User: The target is a PRC-barrel domain-containing protein from Actinomycetes: MNEQAQVPQVPLVKLGDTDLVLADPSDDIRGRTVVDAAGEKVGKVDGLFLDHDEAKVRLLEVVDGGFLGLGKESRLIPVELVRSVDDDQVVIDRDQQTVIGAPGYDPELTDAPDYFDNLYDYYEVGPFWAPGAMYRRPPYHP

The starting design is a 66-residue minibinder: SIEVTEEQLARLRARARRVAYLNGPPPEDENERYTAEVEDMDGNLVFVPIGELTPDQLRRVLATLQ

The predicted pose of the binder on its target:
């Protein structure tokens, strides 16, 4: 077993691992509580993942603090799902159970390329890396 | 206004800190996507998009390209 199929990679980095500067300091939502539309707590924003090539924040890294039973995994939430942001909280357009059921993220264990394809498919959000990503899947031929 | 070449701007952008965006699309103007660190009136260091630097600020930043 000396070769594995190459999996498409998504060029994502955490903001905290870069020297990038947020355009508006008030947009630094790390530490804010994430709630669903019914007000149920989903977790807190622990990190911001961005497309390094475009310098655009693409995902929130949300940690639950253990109360949802997610273990060591966090949940990455595409920013397209954010409905509103205020000083205290971020409201998302999916319910708590949907986030619990999403593909979990663990940087030590998760194989990044398949994970992001699955994540965006799960939330039914158009992948930001297609078209014009570092690589793409060919279309189906009937 | 200061006369500046595209080569000087490209060199400035190459060493500048890039701007990251949570809301809205990044601007198309490359000089709005990179910041220079400059002093404000109170002596505090702030990051200002290269395209928004005053002529005095731009002059000072360009002088550091040596």
């Amino acid at each position: 077993m000396n070769e594995q199929a190459q999996v498409p990679q998504v060029p994502l980095v955490k903001l905290g691992d870069t020297d990038l500067v947020l355009a508006d300091p008030s947009d630094d939502i790390r530490g804010r509580t994430v709630v669903d539309a019914a007000g149920e707590k989903v977790g807190k924003v622990d990190g911001l993942f961005l497309d390094h090539d475009e310098a655009k924040v693409r995902l929130l890294e949300v940690v639950d603090g253990g109360f949802l039973g997610l273990g060591k995994e966090s949940r990455l939430i595409p920013v397209e799902l954010v409905r509103s942001v205020d000083d205290d909280q971020v409201v998302i357009d999916r319910d708590q159970q949907t986030v619990i059921g999403a593909p979990g993220y663990d940087p030590e264990l998760t194989d990044a390329p398949d994970y992001f394809d699955n994540l965006y498919d799960y939330y039914e959000v158009g992948p930001f890396w297609a078209p014009g990503a570092m690589y793409r899947r060919p279309p189906y031929h009937p | 206004s200061i006369e500046v070449t595209e080569e000087q701007l490209a060199r400035l952008r190459a060493r500048a800190r890039r701007v990251a965006y949570l809301n809205g699309p990044p601007p198309e103007d490359e000089n709005e996507r990179y910041t220079a660190e400059v002093e404000d009136m109170d002596g505090n260091l702030v990051f200002v998009p290269i395209g928004e630097l005053t002529p005095d600020q731009l002059r000072r930043v360009l002088a550091t390209l040596q």

Where do they meet?

Model: The binder's first strand forms backbone hydrogen bonds with target V21, A23, A55 and V57, and the following loop reaches target D27, I29 and K56. All structures and effects on binding here are computed predictions, not laboratory measurements. Each candidate makes one replacement in the incumbent, the best design so far.

User: Binder A20 rests against target L20 and pairs its backbone with V21 and A23. What does A20V do?

Model: It is predicted to destabilize the complex, so the start remains the incumbent. No reliable binding arrangement emerges; a branched side chain may crowd the paired backbones.

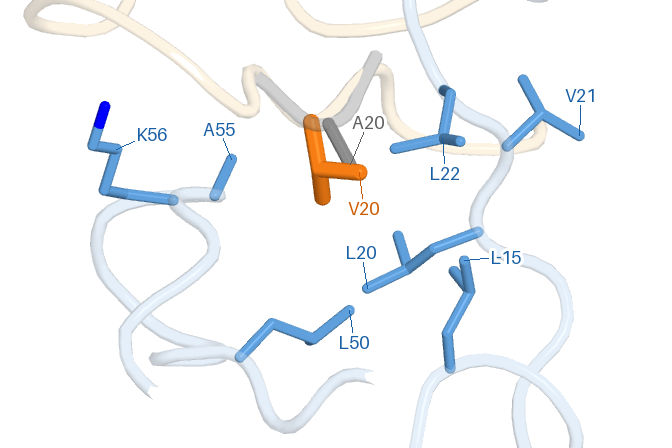
A20V with target L20, V21, L50 and A55, showing the old side chain in gray, the new in orange and target residues in blue. Only one of the repeated predictions is pictured each time, with dashes for its possible hydrogen bonds; a bond that most other predictions lack is treated as absent in the text.

User: Binder E52, in a loop, has no consistent target contact. What about E52R?

Model: This replacement is predicted to stabilize the complex and joins the incumbent. The arginine also lacks a consistent partner, so contacts don't explain the gain. Positive charge might suit the site's acidic residues.

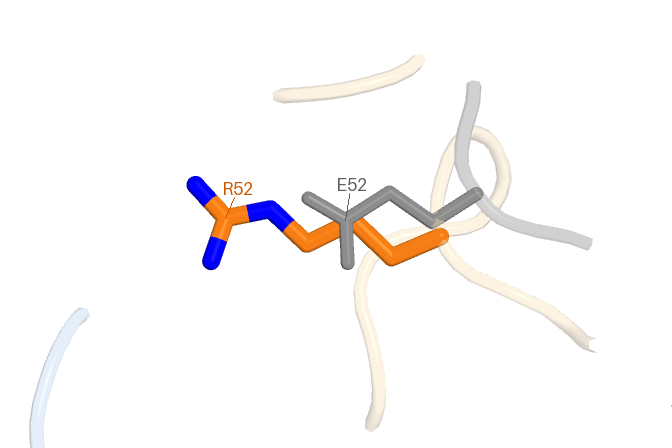
E52R, with no target residue near enough to draw.

User: The backbone of binder G24 hydrogen-bonds to target K56. How does G24W fare?

Model: It is predicted to destabilize the complex greatly, leaving the binder's placement uncertain. The loop may need glycine's flexibility or lack room for an indole ring.

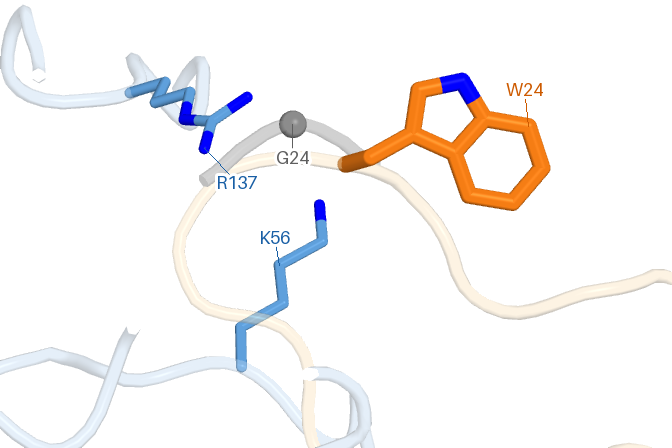
G24W beside target K56 and R137.

User: Binder V19, in the first strand, touches target A23. And V19I?

Model: Predicted stability is about unchanged, and the incumbent stays. Isoleucine also touches target A23, so its extra carbon apparently adds little.

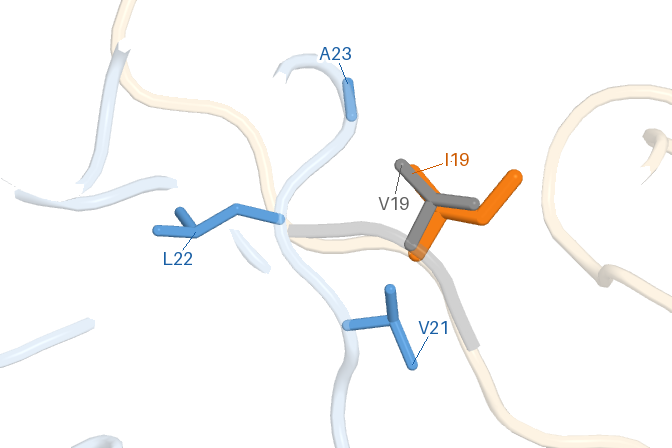
V19I with target V21, L22 and A23.

User: What about V19P, at that same contact with target A23?

Model: Proline is predicted to destabilize the complex severely, with no dependable docking. Its ring restricts the backbone and removes an amide hydrogen, probably distorting the strand.

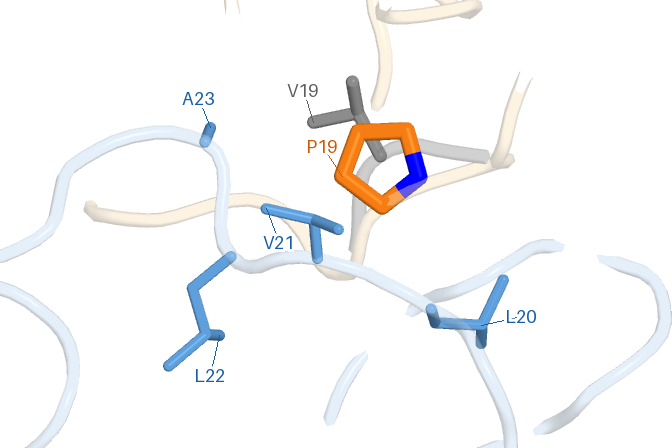
V19P overlaid on the earlier design's pose, with target L20, V21, L22 and A23.

User: Binder R18 touches target L20, pairs with the V21 backbone and hydrogen-bonds to H52. What does R18K do?

Model: It is predicted to destabilize the complex greatly, and its contacts are uncertain. Lysine keeps the charge, which suggests that arginine's reach and forked hydrogen-bonding tip matter.

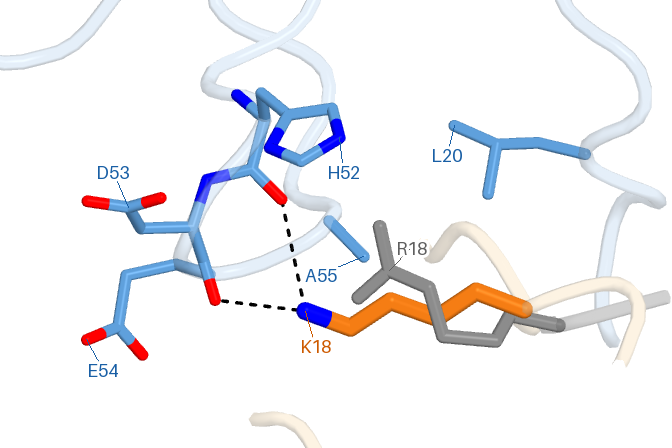
R18K with target L20, H52 and D53.

User: Binder Y21 ends the first strand, touching target A23 and pairing with the A55 and V57 backbones. And Y21F?

Model: The prediction is a destabilized complex without a well-defined arrangement. Only the hydroxyl is removed, and tyrosine's hydrogen bonds to the target use its backbone, so the contacts don't explain this.

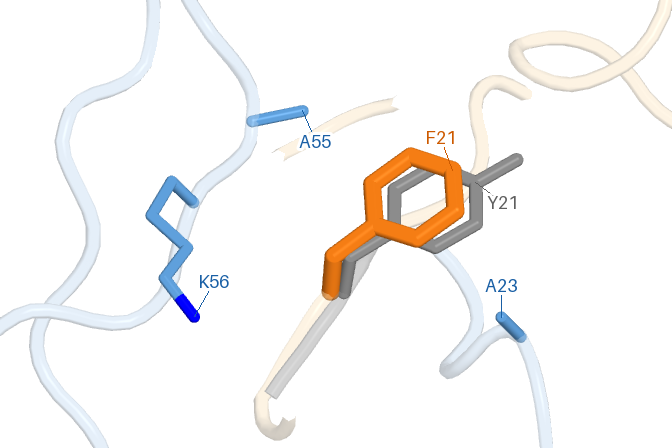
Y21F with target A23, A55 and K56.

User: Back at binder R18, which contacts target L20, V21 and H52, what about R18M?

Model: Methionine is predicted to destabilize the complex strongly, and the binder cannot be placed reliably. It offers a long nonpolar chain but presumably cannot replace the hydrogen bonds to target H52.

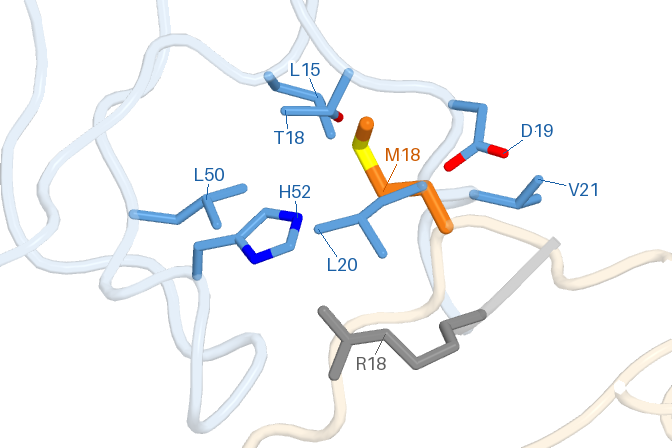
R18M overlaid on the earlier design's pose, with target L20, V21 and H52.

User: Binder L22, in the loop, nestles against target D27, I29 and V57, while its backbone bonds to K56. How does L22H fare?

Model: A large destabilization is predicted, with the docking unresolved. A polar ring is probably a poor match for this largely hydrophobic patch.

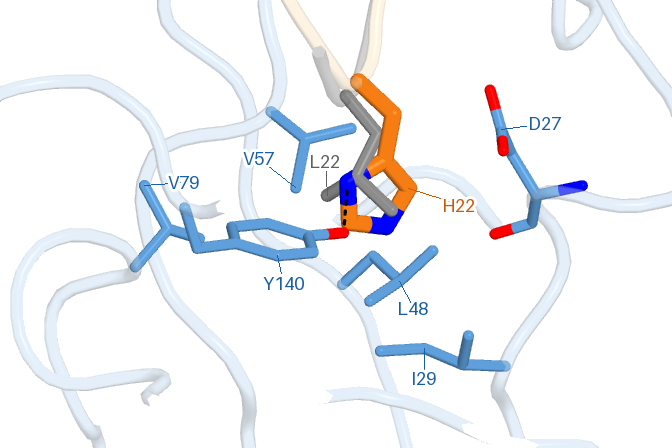
L22H with target D27, I29, V57 and V79.

User: In the incumbent, binder N23 only grazes target K56, P138 and Y140. What does N23V do?

Model: It is predicted to destabilize the complex greatly, leaving no trustworthy interface. Those faint contacts don't explain it. Asparagine hydrogen-bonds to target D27 in the starting design, though, and may also permit a loop shape that valine resists.

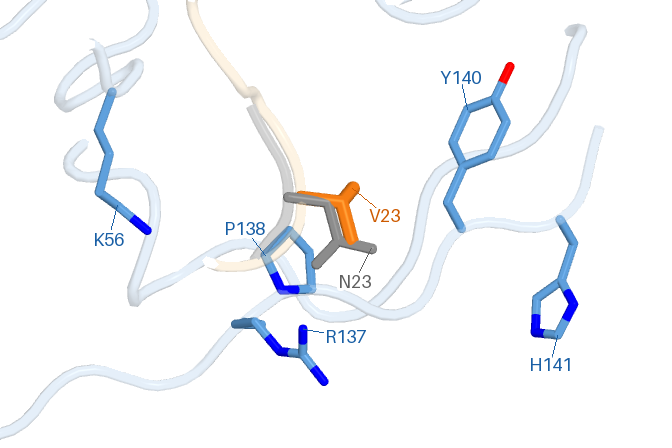
N23V with target K56, P138 and Y140.

User: And L22P, where the binder's leucine meets target D27, I29, K56 and V57?

Model: This candidate is predicted to destabilize the complex severely, and its placement is unclear. Proline likely gives up leucine's reach into the patch while constraining the backbone near target K56.

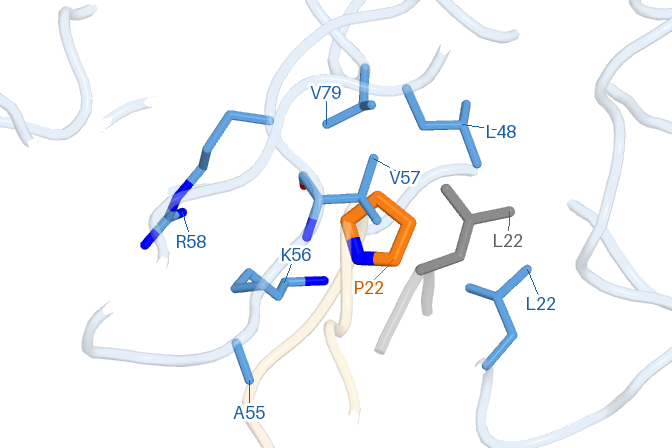
L22P overlaid on the earlier design's pose, with target K56, V57 and V79.

User: Binder T35, in the second strand, has no regular target partner. What about T35A?

Model: It is predicted to stabilize the complex, making E52R/T35A the incumbent. Alanine only brushes target V21. Binder P49 now touches target A23, while binder A20 loses its hydrogen bond to that residue and binder Y21 its contact with it. The benefit may be indirect, with a smaller side chain letting the sheet settle differently.

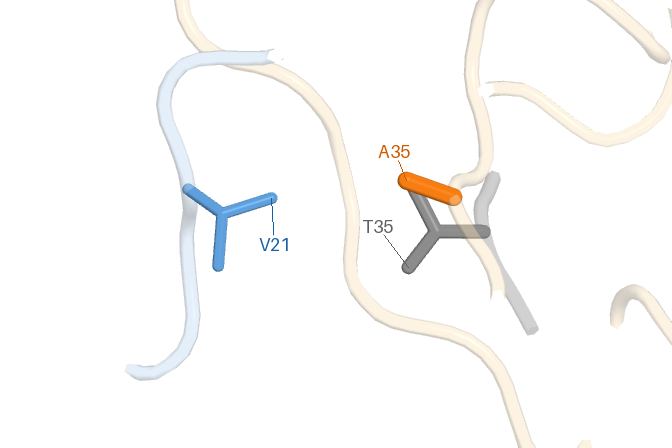
T35A beside target V21.

User: Binder R18 now touches target L20 and bonds to the backbones of V21, H52 and D53. What does R18K do in this incumbent?

Model: It is predicted to destabilize the complex. Lysine keeps the contacts with target L20 and V21 but loses the bonds to H52 and D53, supporting the idea that arginine's tip anchors that target loop.

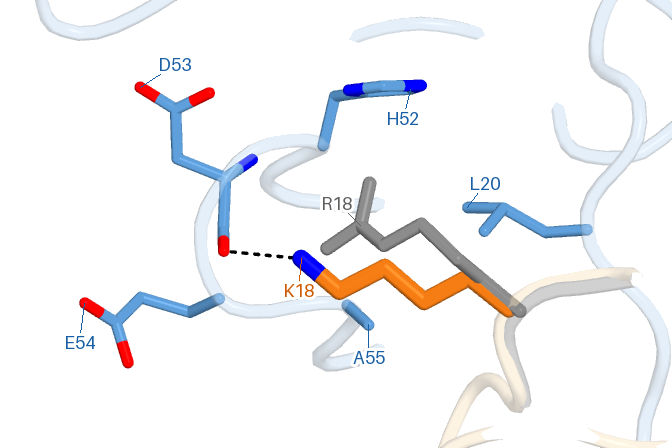
R18K with target L20, H52, D53 and E54.

User: And R18D, starting from those same contacts?

Model: Aspartate is predicted to destabilize the complex greatly, with no clear binding geometry. It is probably too short, cannot donate arginine's hydrogen bonds, and may be repelled by target D53 and E54.

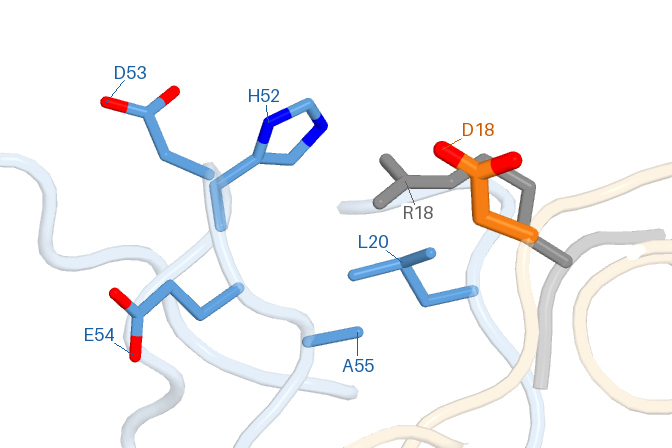
R18D with target H52, D53 and E54.

User: Binder A20 now touches target L20 and pairs only with V21. How does A20V fare here?

Model: It is again predicted to destabilize the complex. Valine pairs with target V21 and A23 and touches L22, L50, A55 and K56, and binder Y21 regains target A23. However, binder R17 loses its hydrogen bond to target D19, and binder L22 and G24 lose theirs to target K56. The added bulk seems to gain local packing by displacing its neighbors.

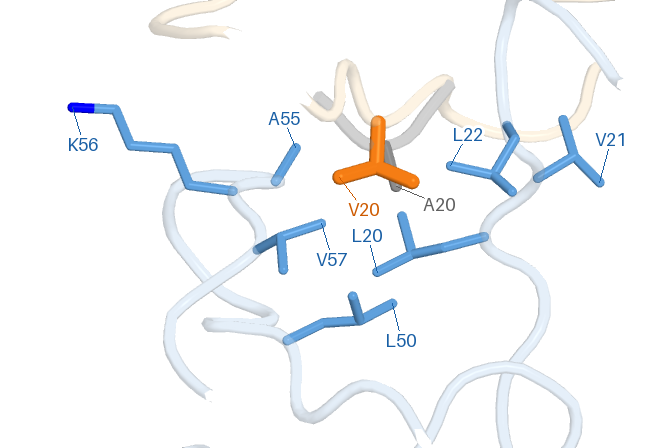
A20V with target L22, L50, A55 and K56.

User: Binder R17, in the first strand, lies against target D19 and V21 and bonds to the D19 backbone. What about R17F?

Model: Phenylalanine is predicted to destabilize the complex. It keeps only target V21. Binder R18 gains a backbone bond with target D19, but binder A20 loses target L20 and binder L22 its bond to target K56. A nonpolar ring probably suits the acidic neighbor less well and shifts the strand.

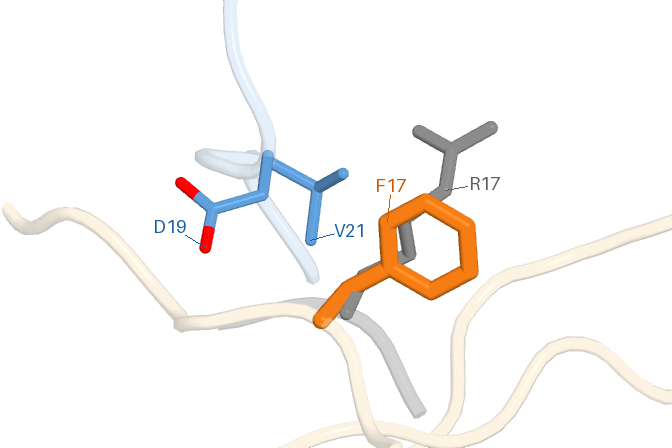
R17F with target D19 and V21.

User: What does A20I do, where the binder's alanine meets target L20 and V21?

Model: It is predicted to destabilize the complex strongly, and no credible docking remains. Together with valine, this suggests little room for branched side chains.

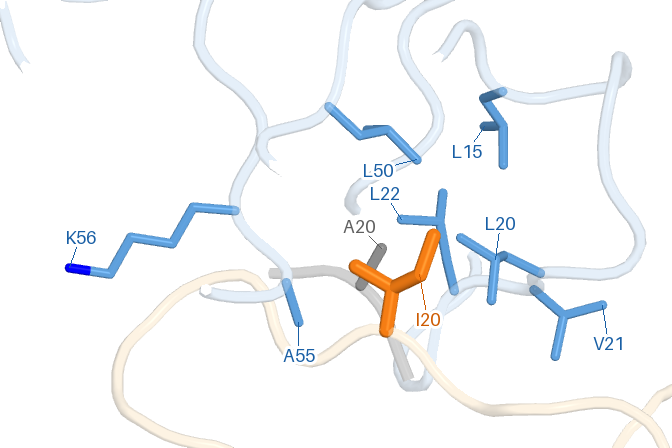
A20I with target L20, V21, L50 and A55.

User: Binder Y21 currently just pairs with the backbones of target A55 and V57. And Y21W?

Model: The prediction is a greatly destabilized complex with uncertain contacts. The larger ring may interfere with that close backbone pairing.

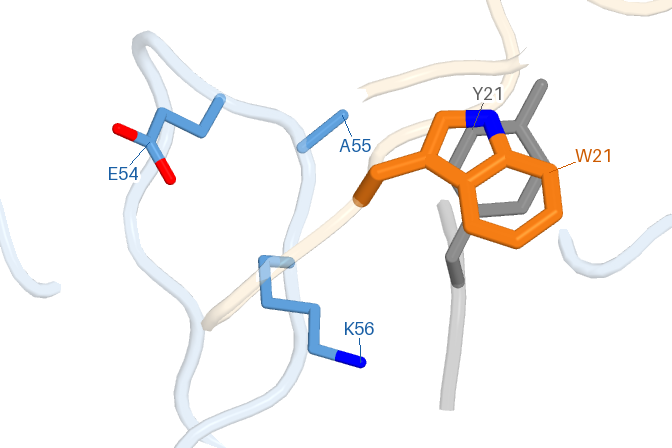
Y21W overlaid on the earlier design's pose, with target E54, A55 and K56.

User: Binder V19 still touches target A23. How does V19A fare?

Model: It is predicted to stabilize the complex greatly and joins the incumbent. Alanine keeps the contact. Binder A20 regains its backbone bond with target A23 and trades target L20 for A55, and binder Y21 touches target A23 again, although binder R17 loses target D19. Since isoleucine changes little, shedding the branch it shares with valine may be what lets the strand sit closer.

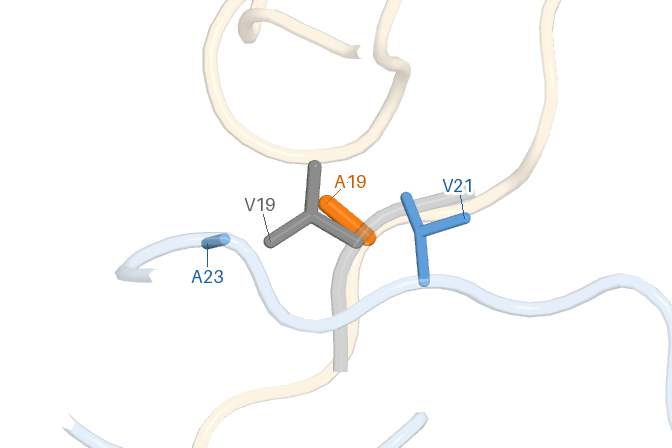
V19A with target V21 and A23.

User: Which design is best overall?

Model: V19A/T35A/E52R, predicted to form a far more stable complex than the start: SIEVTEEQLARLRARARRAAYLNGPPPEDENERYAAEVEDMDGNLVFVPIGRLTPDQLRRVLATLQ

Its interface is confidently modelled. Here binder R52 forms a salt bridge with target D24 and a hydrogen bond to the target A23 backbone.

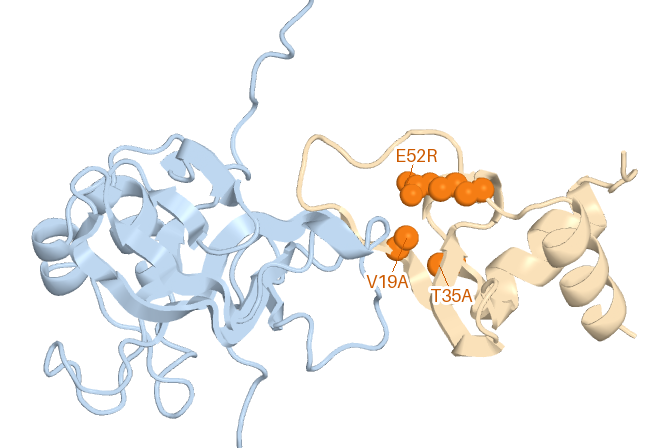
The final complex, with the target pale blue, the binder pale orange and side chains that differ from the start as orange spheres.

User: What does this target want from a binder?

Model: The predictions favor a strand whose backbone, at binder positions 18, 20 and 21, pairs with target V21, A23, A55 and V57. Along that strand they favor small alanines at 19 and 20, arginine at 18 to reach the target H52 and D53 backbones, arginine over phenylalanine at 17, and tyrosine over phenylalanine or tryptophan at 21.

In the binder's following loop, they favor hydrophobic L22 against target V57 and V79, polar N23 by target D27, and G24 by target K56. Farther along, binder F47 and P49 cover target V21 and A23, with alanine preferred at binder position 35 and arginine at 52. They disfavor proline at binder position 19 or 22, histidine at 22, branching at 20 or 23, bulk at 24, and even lysine in place of R18.